Q: The target is a VRR-NUC domain-containing protein from Sphingomonas. The site mixes charged side chains, hydrophobic patches and exposed loop backbone. How can an antibody cover the greasy parts while satisfying the polar groups beside them?

Target: MTLLAALDHLDMAVKPTPLFPVEPRDKRPASELSRQTAFLRLLRMQAPGVMAWAVPNAGKRGLKAQAQARSEGMTSGVFDVHVAWNHGTAALEFKSGTGTLSDNQVEWGNAMHERGHRVACVRTPEAALELLSHWGAPVRPVR

Starting Fv: VH: QVQLQESGPGLVKPSETLSLTCTVSGFKSRFTAWHWVRQAPGKGLEWLGVIFNSGNTRYNTPFTSRLTISVDTSKNQFSLKLSSVTAADTAVYYCARDPFDIIDHWGQGTLVTVSS VL: EIVLTQSPDFQSVTPKEKVTITCRASQSVNIYLHWYQQKPDQSPKLLIKHVSTLESGIPSRFSGSGSGTDFTLTINSLEAEDAATYYCQQSSSGSQTFGQGTKLEIK

Predicted complex (target, then binder):
Amino acid sequence: MTLLAALDHLDMAVKPTPLFPVEPRDKRPASELSRQTAFLRLLRMQAPGVMAWAVPNAGKRGLKAQAQARSEGMTSGVFDVHVAWNHGTAALEFKSGTGTLSDNQVEWGNAMHERGHRVACVRTPEAALELLSHWGAPVRPVR
Amino acid sequence: QVQLQESGPGLVKPSETLSLTCTVSGFKSRFTAWHWVRQAPGKGLEWLGVIFNSGNTRYNTPFTSRLTISVDTSKNQFSLKLSSVTAADTAVYYCARDPFDIIDHWGQGTLVTVSS
Amino acid sequence: EIVLTQSPDFQSVTPKEKVTITCRASQSVNIYLHWYQQKPDQSPKLLIKHVSTLESGIPSRFSGSGSGTDFTLTINSLEAEDAATYYCQQSSSGSQTFGQGTKLEIK
């Protein structure tokens, strides 16, 4: 192992910071799943022109299933919810009020950001819709 | 309506600390971040740094040892401290709003002169 | 650090003419390139975000184009009120930068 390879390993241990929007923590008790579910319902009502899907996360698998998913190409840190609209895409990671992004999630999100893809960490359905509208998604005005 | 107002002393002596406050009113998103940008007389815009609603900061590399940006949420204010100033720090200082991922509104700016 | 170099530094222009200002980045900024207008004795104002999207309230005579490292701001039919200094800005990296500015004056 060369000195440059050793220094590269040290750089991999440095904690990354997000280059993308991160919604601040809150004190509401709603779970990550509850927030994500509420967002998808709100999206269907207010943004029918936006297609959305979820990426299965490691939390739904035992250790053997997680190892098999990685061997099949599943990438660490992928955000849970993906959206697309006419000429636009984004990936959103929902967190509970106190939840934080893992280093893998920050690295994945930064890599997407650097390639010009819109990504964010979100906690509330309303803030997520506001951000998508800012990025050009066809979100209906709320009365 | 978004309003940003810079305030602070217009004259600072060399080697002392430049200290400015930005008072903010109007619309904010939950993603809002706050920037400081300066412009020396007759020169271009120079980004100094940003503070996010999380409290995290990011500073332009030449300023990392001298610059502190902080927020006082109870007063809707954020502030700039730049230590060990010289004449090269004479500039108009702007605070600016970044509601999602782009600076979209600027304060009117305040001139700070560094002179004996 | 990502350096943004604008061209030209200065241009004297006639009303109704087409004006083109370029911005070149020292490395790719992908879509994270924005344009600001600063009139004399005023604060900067956002014109164009993410290369080509006009900010609300900006006249349609302004347009932006480009990708990666090479970007262009175009004013299709210059108005007298467009006399100002124009800056490109990148937000691709954690440390943001501005171009040096392009000053437009009316002949």

A: Substitutions offer clues, though every structure and outcome here is computed, not measured. Numbering is sequential along each chain. Binder residues are marked heavy or light; all others are the target's. Each round starts from the best design so far, the incumbent.

Q: Is the variant with heavy Arg30 to Ser, heavy Ser54 to Ala and heavy Phe100 to Ile worse at binding than the start?

A: Yes, it is predicted to be worse. Heavy Ser30 loses the salt bridges to Glu23 and Asp26, and heavy Ile100 keeps Leu131 and His134 but leaves Glu130. Heavy Ala54 gains contact with Pro24. No single substitution can be blamed.

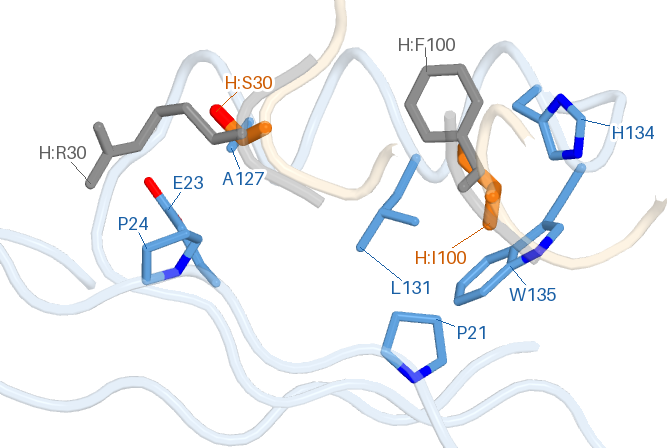
Heavy Phe100 to Ile and heavy Arg30 to Ser near Glu23 and Leu131, with old side chains gray, new ones orange and target residues blue. In every panel, a dashed line is a polar contact in that particular model; some don't hold up in repeat predictions, and the text doesn't count them.

Q: Is binding gained or reduced with heavy Pro99 to Tyr, heavy Phe100 to Ile and light Gly94 to Tyr?

A: Gained, in the prediction, and all three carry forward. Two nearly idle positions now engage. Heavy Tyr99 hydrogen-bonds to Glu130 and rests against His134, while light Tyr94 covers Thr17 and Leu19 and bonds to Asn110 and the Thr17 backbone. Heavy Ile100 retains Leu131 and His134. Tyrosine plausibly suits this mixed surface by offering both ring and hydroxyl.

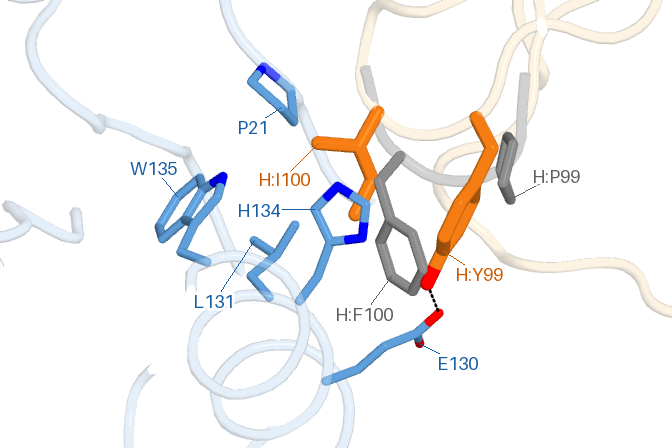
Heavy Phe100 to Ile and heavy Pro99 to Tyr beside Glu130, Leu131 and His134.

Q: Up, down or flat: how do heavy Phe31 to Tyr and light Tyr32 to Ala affect binding?

A: Far down, as modelled, with no reliable complex to inspect. Heavy Phe31 lies against Pro21, Glu23, Ala127 and Leu131, a largely nonpolar patch that may resist a hydroxyl. Alanine cannot replace light Tyr32's hydrogen bonds to His113. Either could matter.

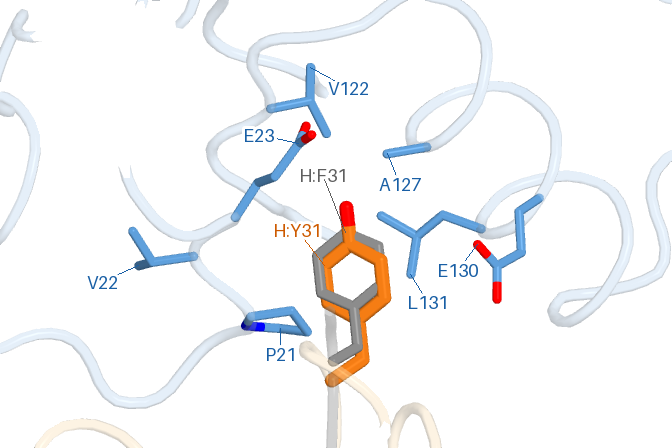
Heavy Phe31 to Tyr among Pro21, Ala127 and Leu131.

Q: Is complex formation favoured or disfavoured by light Asn30 to Trp, light Ile31 to Asn and light Ser92 to Trp?

A: Strongly disfavoured, by prediction. In the incumbent, light Asn30 meets Arg115, light Ile31 meets Gly116, and light Ser92 grazes Leu19 and His113. Two tryptophans may crowd this region, but the variant's placement is too uncertain to say.

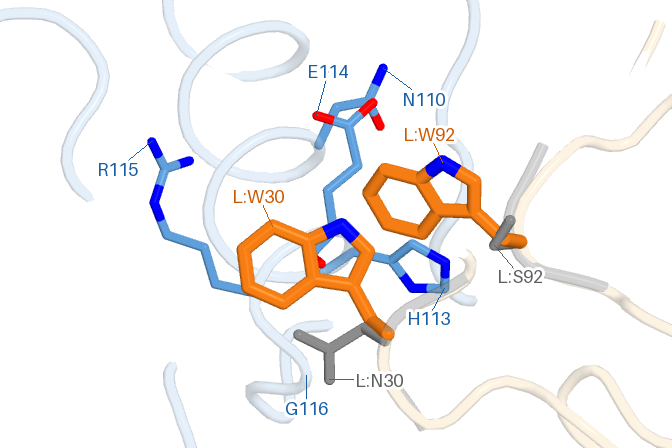
Light Ser92 to Trp and light Asn30 to Trp, overlaid on the incumbent's pose near His113 and Arg115.

Q: Do light Tyr32 to Thr and light Ser92 to His make a stronger binder or a weaker one?

A: A much weaker one is predicted. Light His92 adds contact with Glu114 and a backbone bond to His113. However, light Thr32 loses the tyrosine's hydrogen bonds to His113 and its packing there and on Gly116, probably for lack of reach.

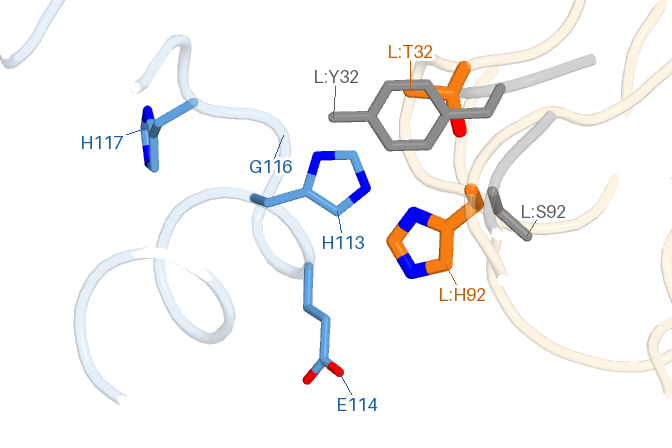
Light Tyr32 to Thr and light Ser92 to His around His113, Glu114 and Gly116.

Q: In your opinion, do heavy Arg30 to Tyr and light Asn30 to Tyr push affinity up or down?

A: Sharply down, as computed. Heavy Tyr30 lies against Glu23 and Ala127 but gives up the Glu23 salt bridge and a hydrogen bond to Thr124. Light Tyr30 spreads over Glu114 and Arg115. Aromatic contact alone is apparently not enough.

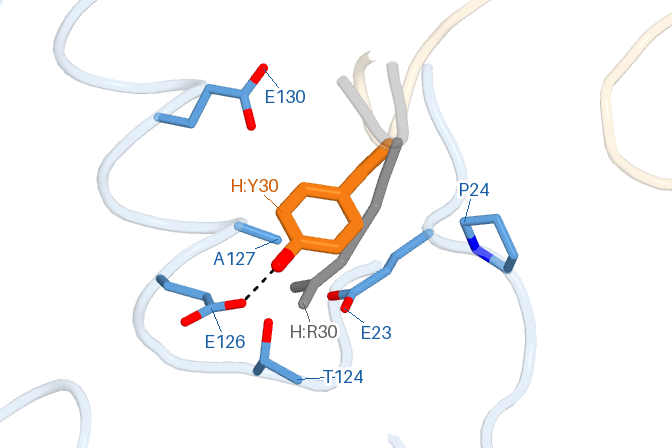
Heavy Arg30 to Tyr near Glu23, Thr124 and Ala127.

Q: Is binding worse with heavy Asn53 to Asp, heavy Tyr99 to Asp and light Ser91 to Thr?

A: Yes, far worse in the model. Heavy Asp99 loses both Glu130 and His134, and its charge may be unwelcome near the glutamate. Heavy Asp53 and light Thr91 only skim Pro24 and His113, respectively, like their predecessors.

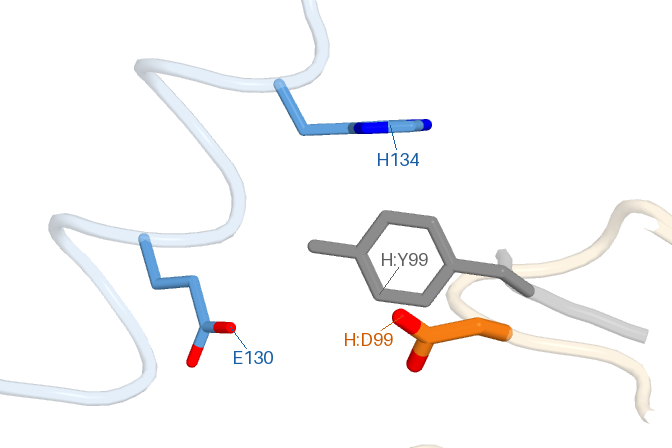
Heavy Tyr99 to Asp with Glu130 and His134.

Q: Is binding gained or reduced with heavy Phe31 to Tyr, heavy Asn53 to Asp and light Ser92 to Gly?

A: Greatly reduced, by prediction, and no dependable binding geometry emerges. Of the replaced residues, only heavy Phe31 makes substantial contact. That again casts suspicion on a hydroxyl near Ala127 and Leu131, without isolating it.

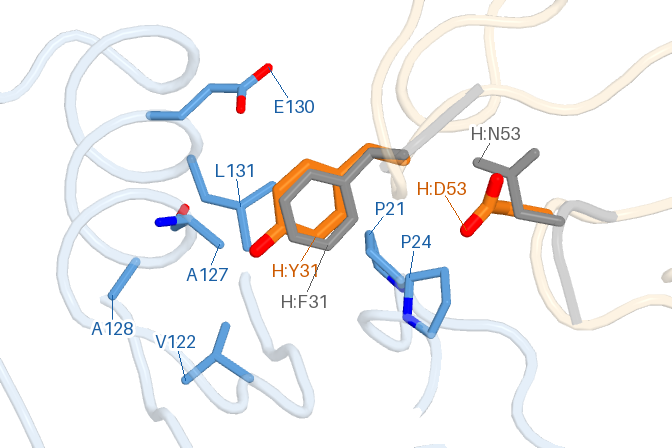
Heavy Phe31 to Tyr and heavy Asn53 to Asp, overlaid on the incumbent's pose near Pro24, Ala127 and Leu131.

Q: Up, down or flat for heavy Phe27 to His, light Ser91 to Gly and light Ser92 to Asn?

A: Predicted binding goes down. Faint contacts with Glu130 and His113 disappear. Elsewhere, heavy Arg58 and light Tyr94 lose their bonds to the backbone of Pro18 and Thr17, suggesting an indirect cost.

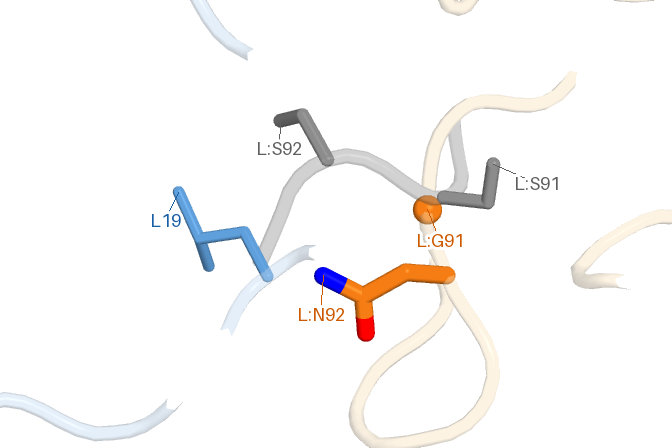
Light Ser92 to Asn and light Ser91 to Gly near Leu19, with the incumbent overlaid on the new pose.

Q: Is the complex favoured or disfavoured by heavy Tyr99 to Asn and light Ile31 to Pro?

A: Strongly disfavoured, as modelled. The shorter heavy Asn99 scarcely reaches Glu130 and His134, losing the hydrogen bond and ring packing. Light Pro31 still meets Gly116, though its neighbour light Asn30 leaves Arg115.

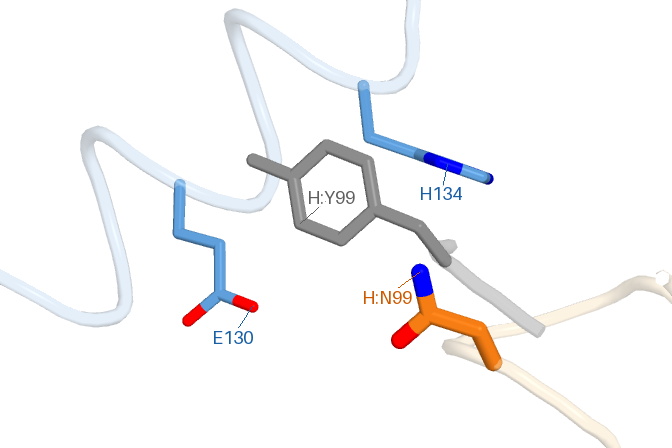
Heavy Tyr99 to Asn with Glu130 and His134.

Q: Which describes heavy Lys28 to Ser with light Asn30 to Ser: a stronger binder or a weaker one?

A: A weaker one is expected. Heavy position 28 makes no lasting contact either way. Light Ser30 trades Arg115 packing for bonds to the Glu114 and Gly116 backbone, while heavy Arg58 loses its Pro18 bond. These mixed changes leave the cause unclear.

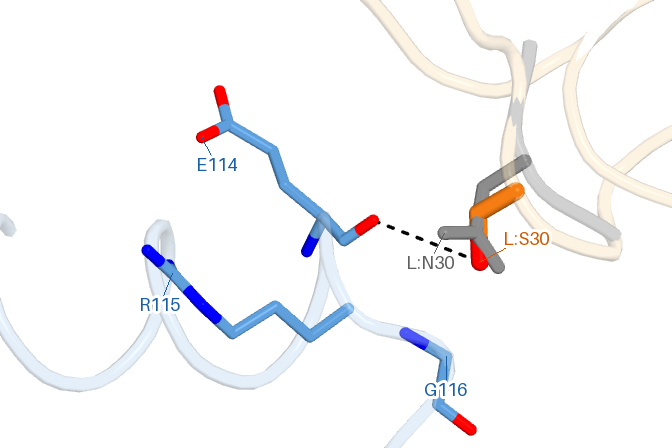
Light Asn30 to Ser beside Glu114, Arg115 and Gly116.

Q: Would you say light Ser91 to Asn pushes affinity up or down?

A: Up, in the prediction, so it joins the incumbent. Like the serine, light Asn91 only brushes His113, but the backbone of light Ser92 now hydrogen-bonds to that histidine. The benefit may come from positioning the loop.

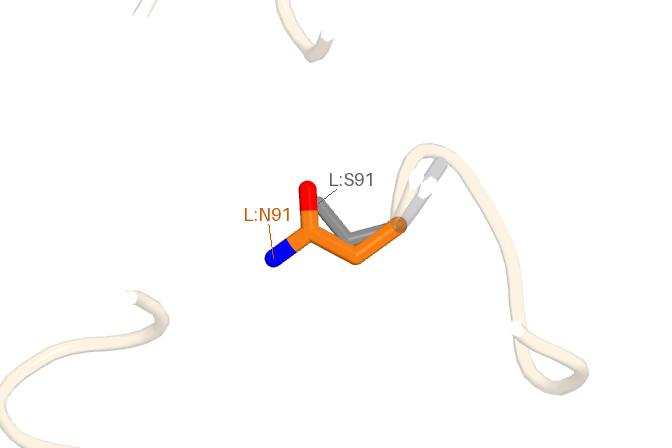
Light Ser91 to Asn, with no target residue close enough to draw.

Q: Is the heavy Tyr99 to Glu variant worse at binding than the incumbent?

A: Yes, it is predicted to be far worse. The Glu130 hydrogen bond and His134 packing vanish, and a negative charge now sits close to Glu130, probably repelling it.

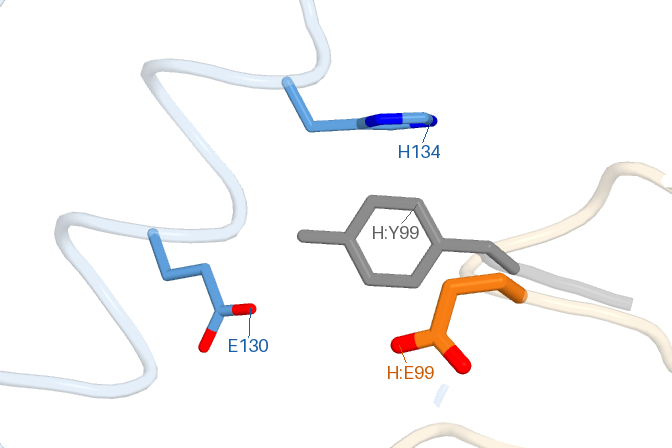
Heavy Tyr99 to Glu with Glu130 and His134.

Q: Is binding gained or reduced with heavy Arg30 to Ser alone?

A: Neither; predicted binding is about the same, and the incumbent stays. Serine keeps Pro24 but drops the Glu23 salt bridge, Thr124 bond and Ala127 contact. Perhaps those interactions only just repay the cost of desolvating and ordering an arginine.

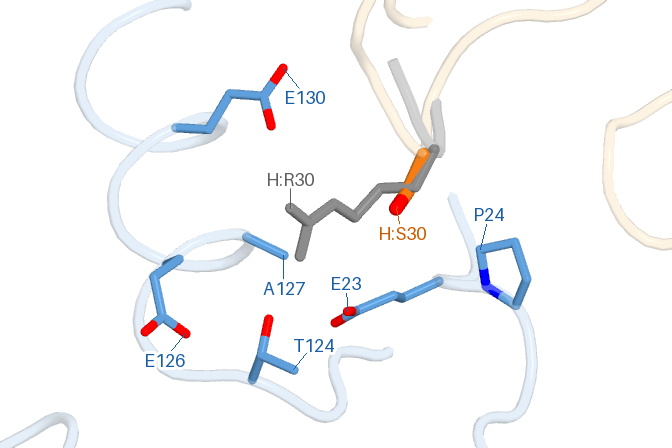
Heavy Arg30 to Ser near Glu23, Pro24 and Thr124.

Q: Up, down or flat: how does heavy Tyr99 to Phe affect binding?

A: Far down, as computed, with no trustworthy arrangement of the complex. Only the hydroxyl is removed, which suggests that its bond to Glu130 is important and that a ring for His134 is insufficient.

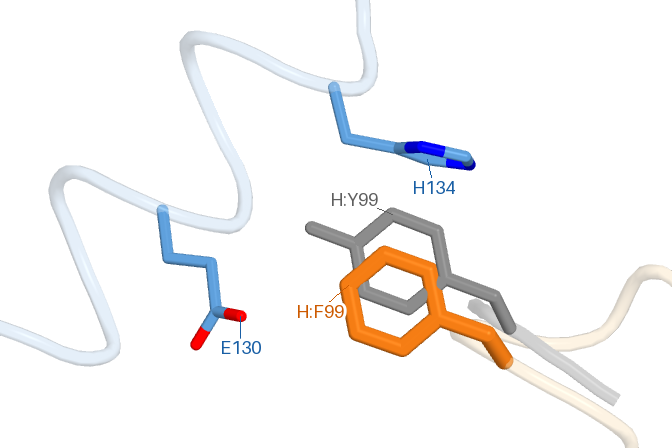
Heavy Tyr99 to Phe with Glu130 and His134.

Q: Is complex formation favoured or disfavoured by heavy Arg30 to Ser with heavy Thr57 to Ile?

A: Favoured, by prediction, and both are kept. Heavy Ser30 again retains only Pro24, while heavy Phe31 and heavy Ser54 gain contact with Val22. Since the serine alone is neutral, heavy Ile57 appears to make the difference. Like the threonine, it has no persistent target contact, so it may act through loop shape.

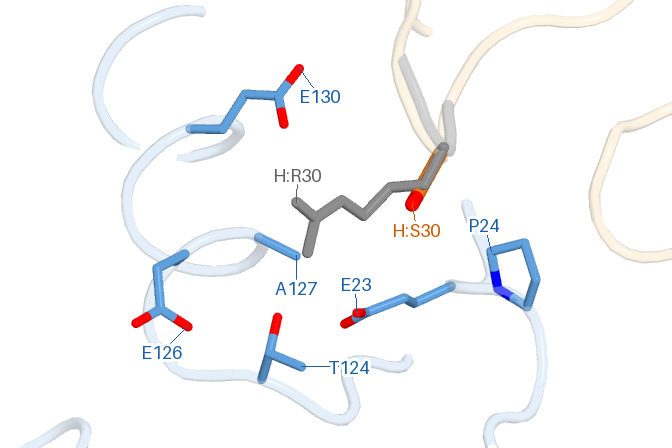
Heavy Arg30 to Ser near Glu23, Pro24 and Ala127.

Q: What is your view on heavy Asn53 to Ser with heavy Asp101 to Gln: affinity up or down?

A: Neither direction, the prediction suggests, so the incumbent stands. Heavy position 53 remains marginal at Pro24. Heavy Gln101 bonds to the Leu19 backbone and lies against Phe20 and Pro21, a stretch the aspartate hardly touches, yet these contacts bring no clear gain.

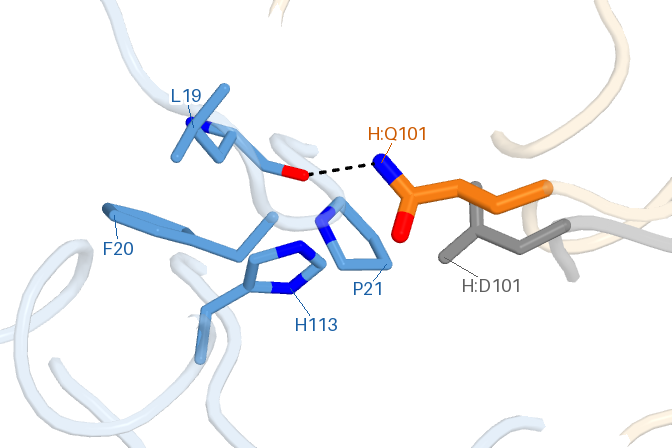
Heavy Asp101 to Gln beside Leu19, Phe20 and Pro21.

Q: Which design is best overall?

A: The one carrying heavy Ser30, Ile57, Tyr99 and Ile100 with light Asn91 and Tyr94. It is predicted to bind far better than the start, with a confidently modelled interface.

Final Fv: VH: QVQLQESGPGLVKPSETLSLTCTVSGFKSSFTAWHWVRQAPGKGLEWLGVIFNSGNIRYNTPFTSRLTISVDTSKNQFSLKLSSVTAADTAVYYCARDYIDIIDHWGQGTLVTVSS VL: EIVLTQSPDFQSVTPKEKVTITCRASQSVNIYLHWYQQKPDQSPKLLIKHVSTLESGIPSRFSGSGSGTDFTLTINSLEAEDAATYYCQQNSSYSQTFGQGTKLEIK

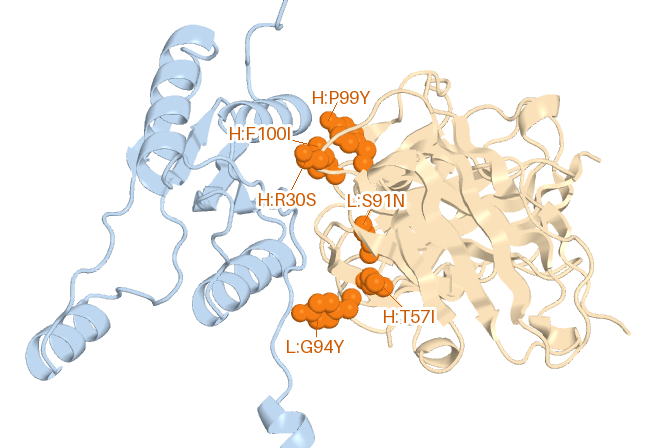
The final complex, with the target pale blue, the binder pale orange and changed side chains as orange spheres.

Q: What does this target want from a binder?

A: The predictions favour aromatic residues matched to their surroundings. The clearest case is heavy Tyr99, with a hydroxyl for Glu130 and a ring for His134. Grouped substitutions also support light Tyr32 at His113, light Tyr94 at Thr17, Leu19 and Asn110, and nonpolar heavy Phe31 at Pro21, Ala127 and Leu131. Hydrophobic heavy Ile100 covers Leu131 and His134. Light Asn91 and heavy Ile57 seem to help indirectly, and serine suffices at heavy position 30.

They argue against acids or loss of the hydroxyl at heavy position 99. Less certainly, they discourage adding a hydroxyl to heavy Phe31, shrinking light Tyr32, or placing bulky rings at light positions 30 and 92.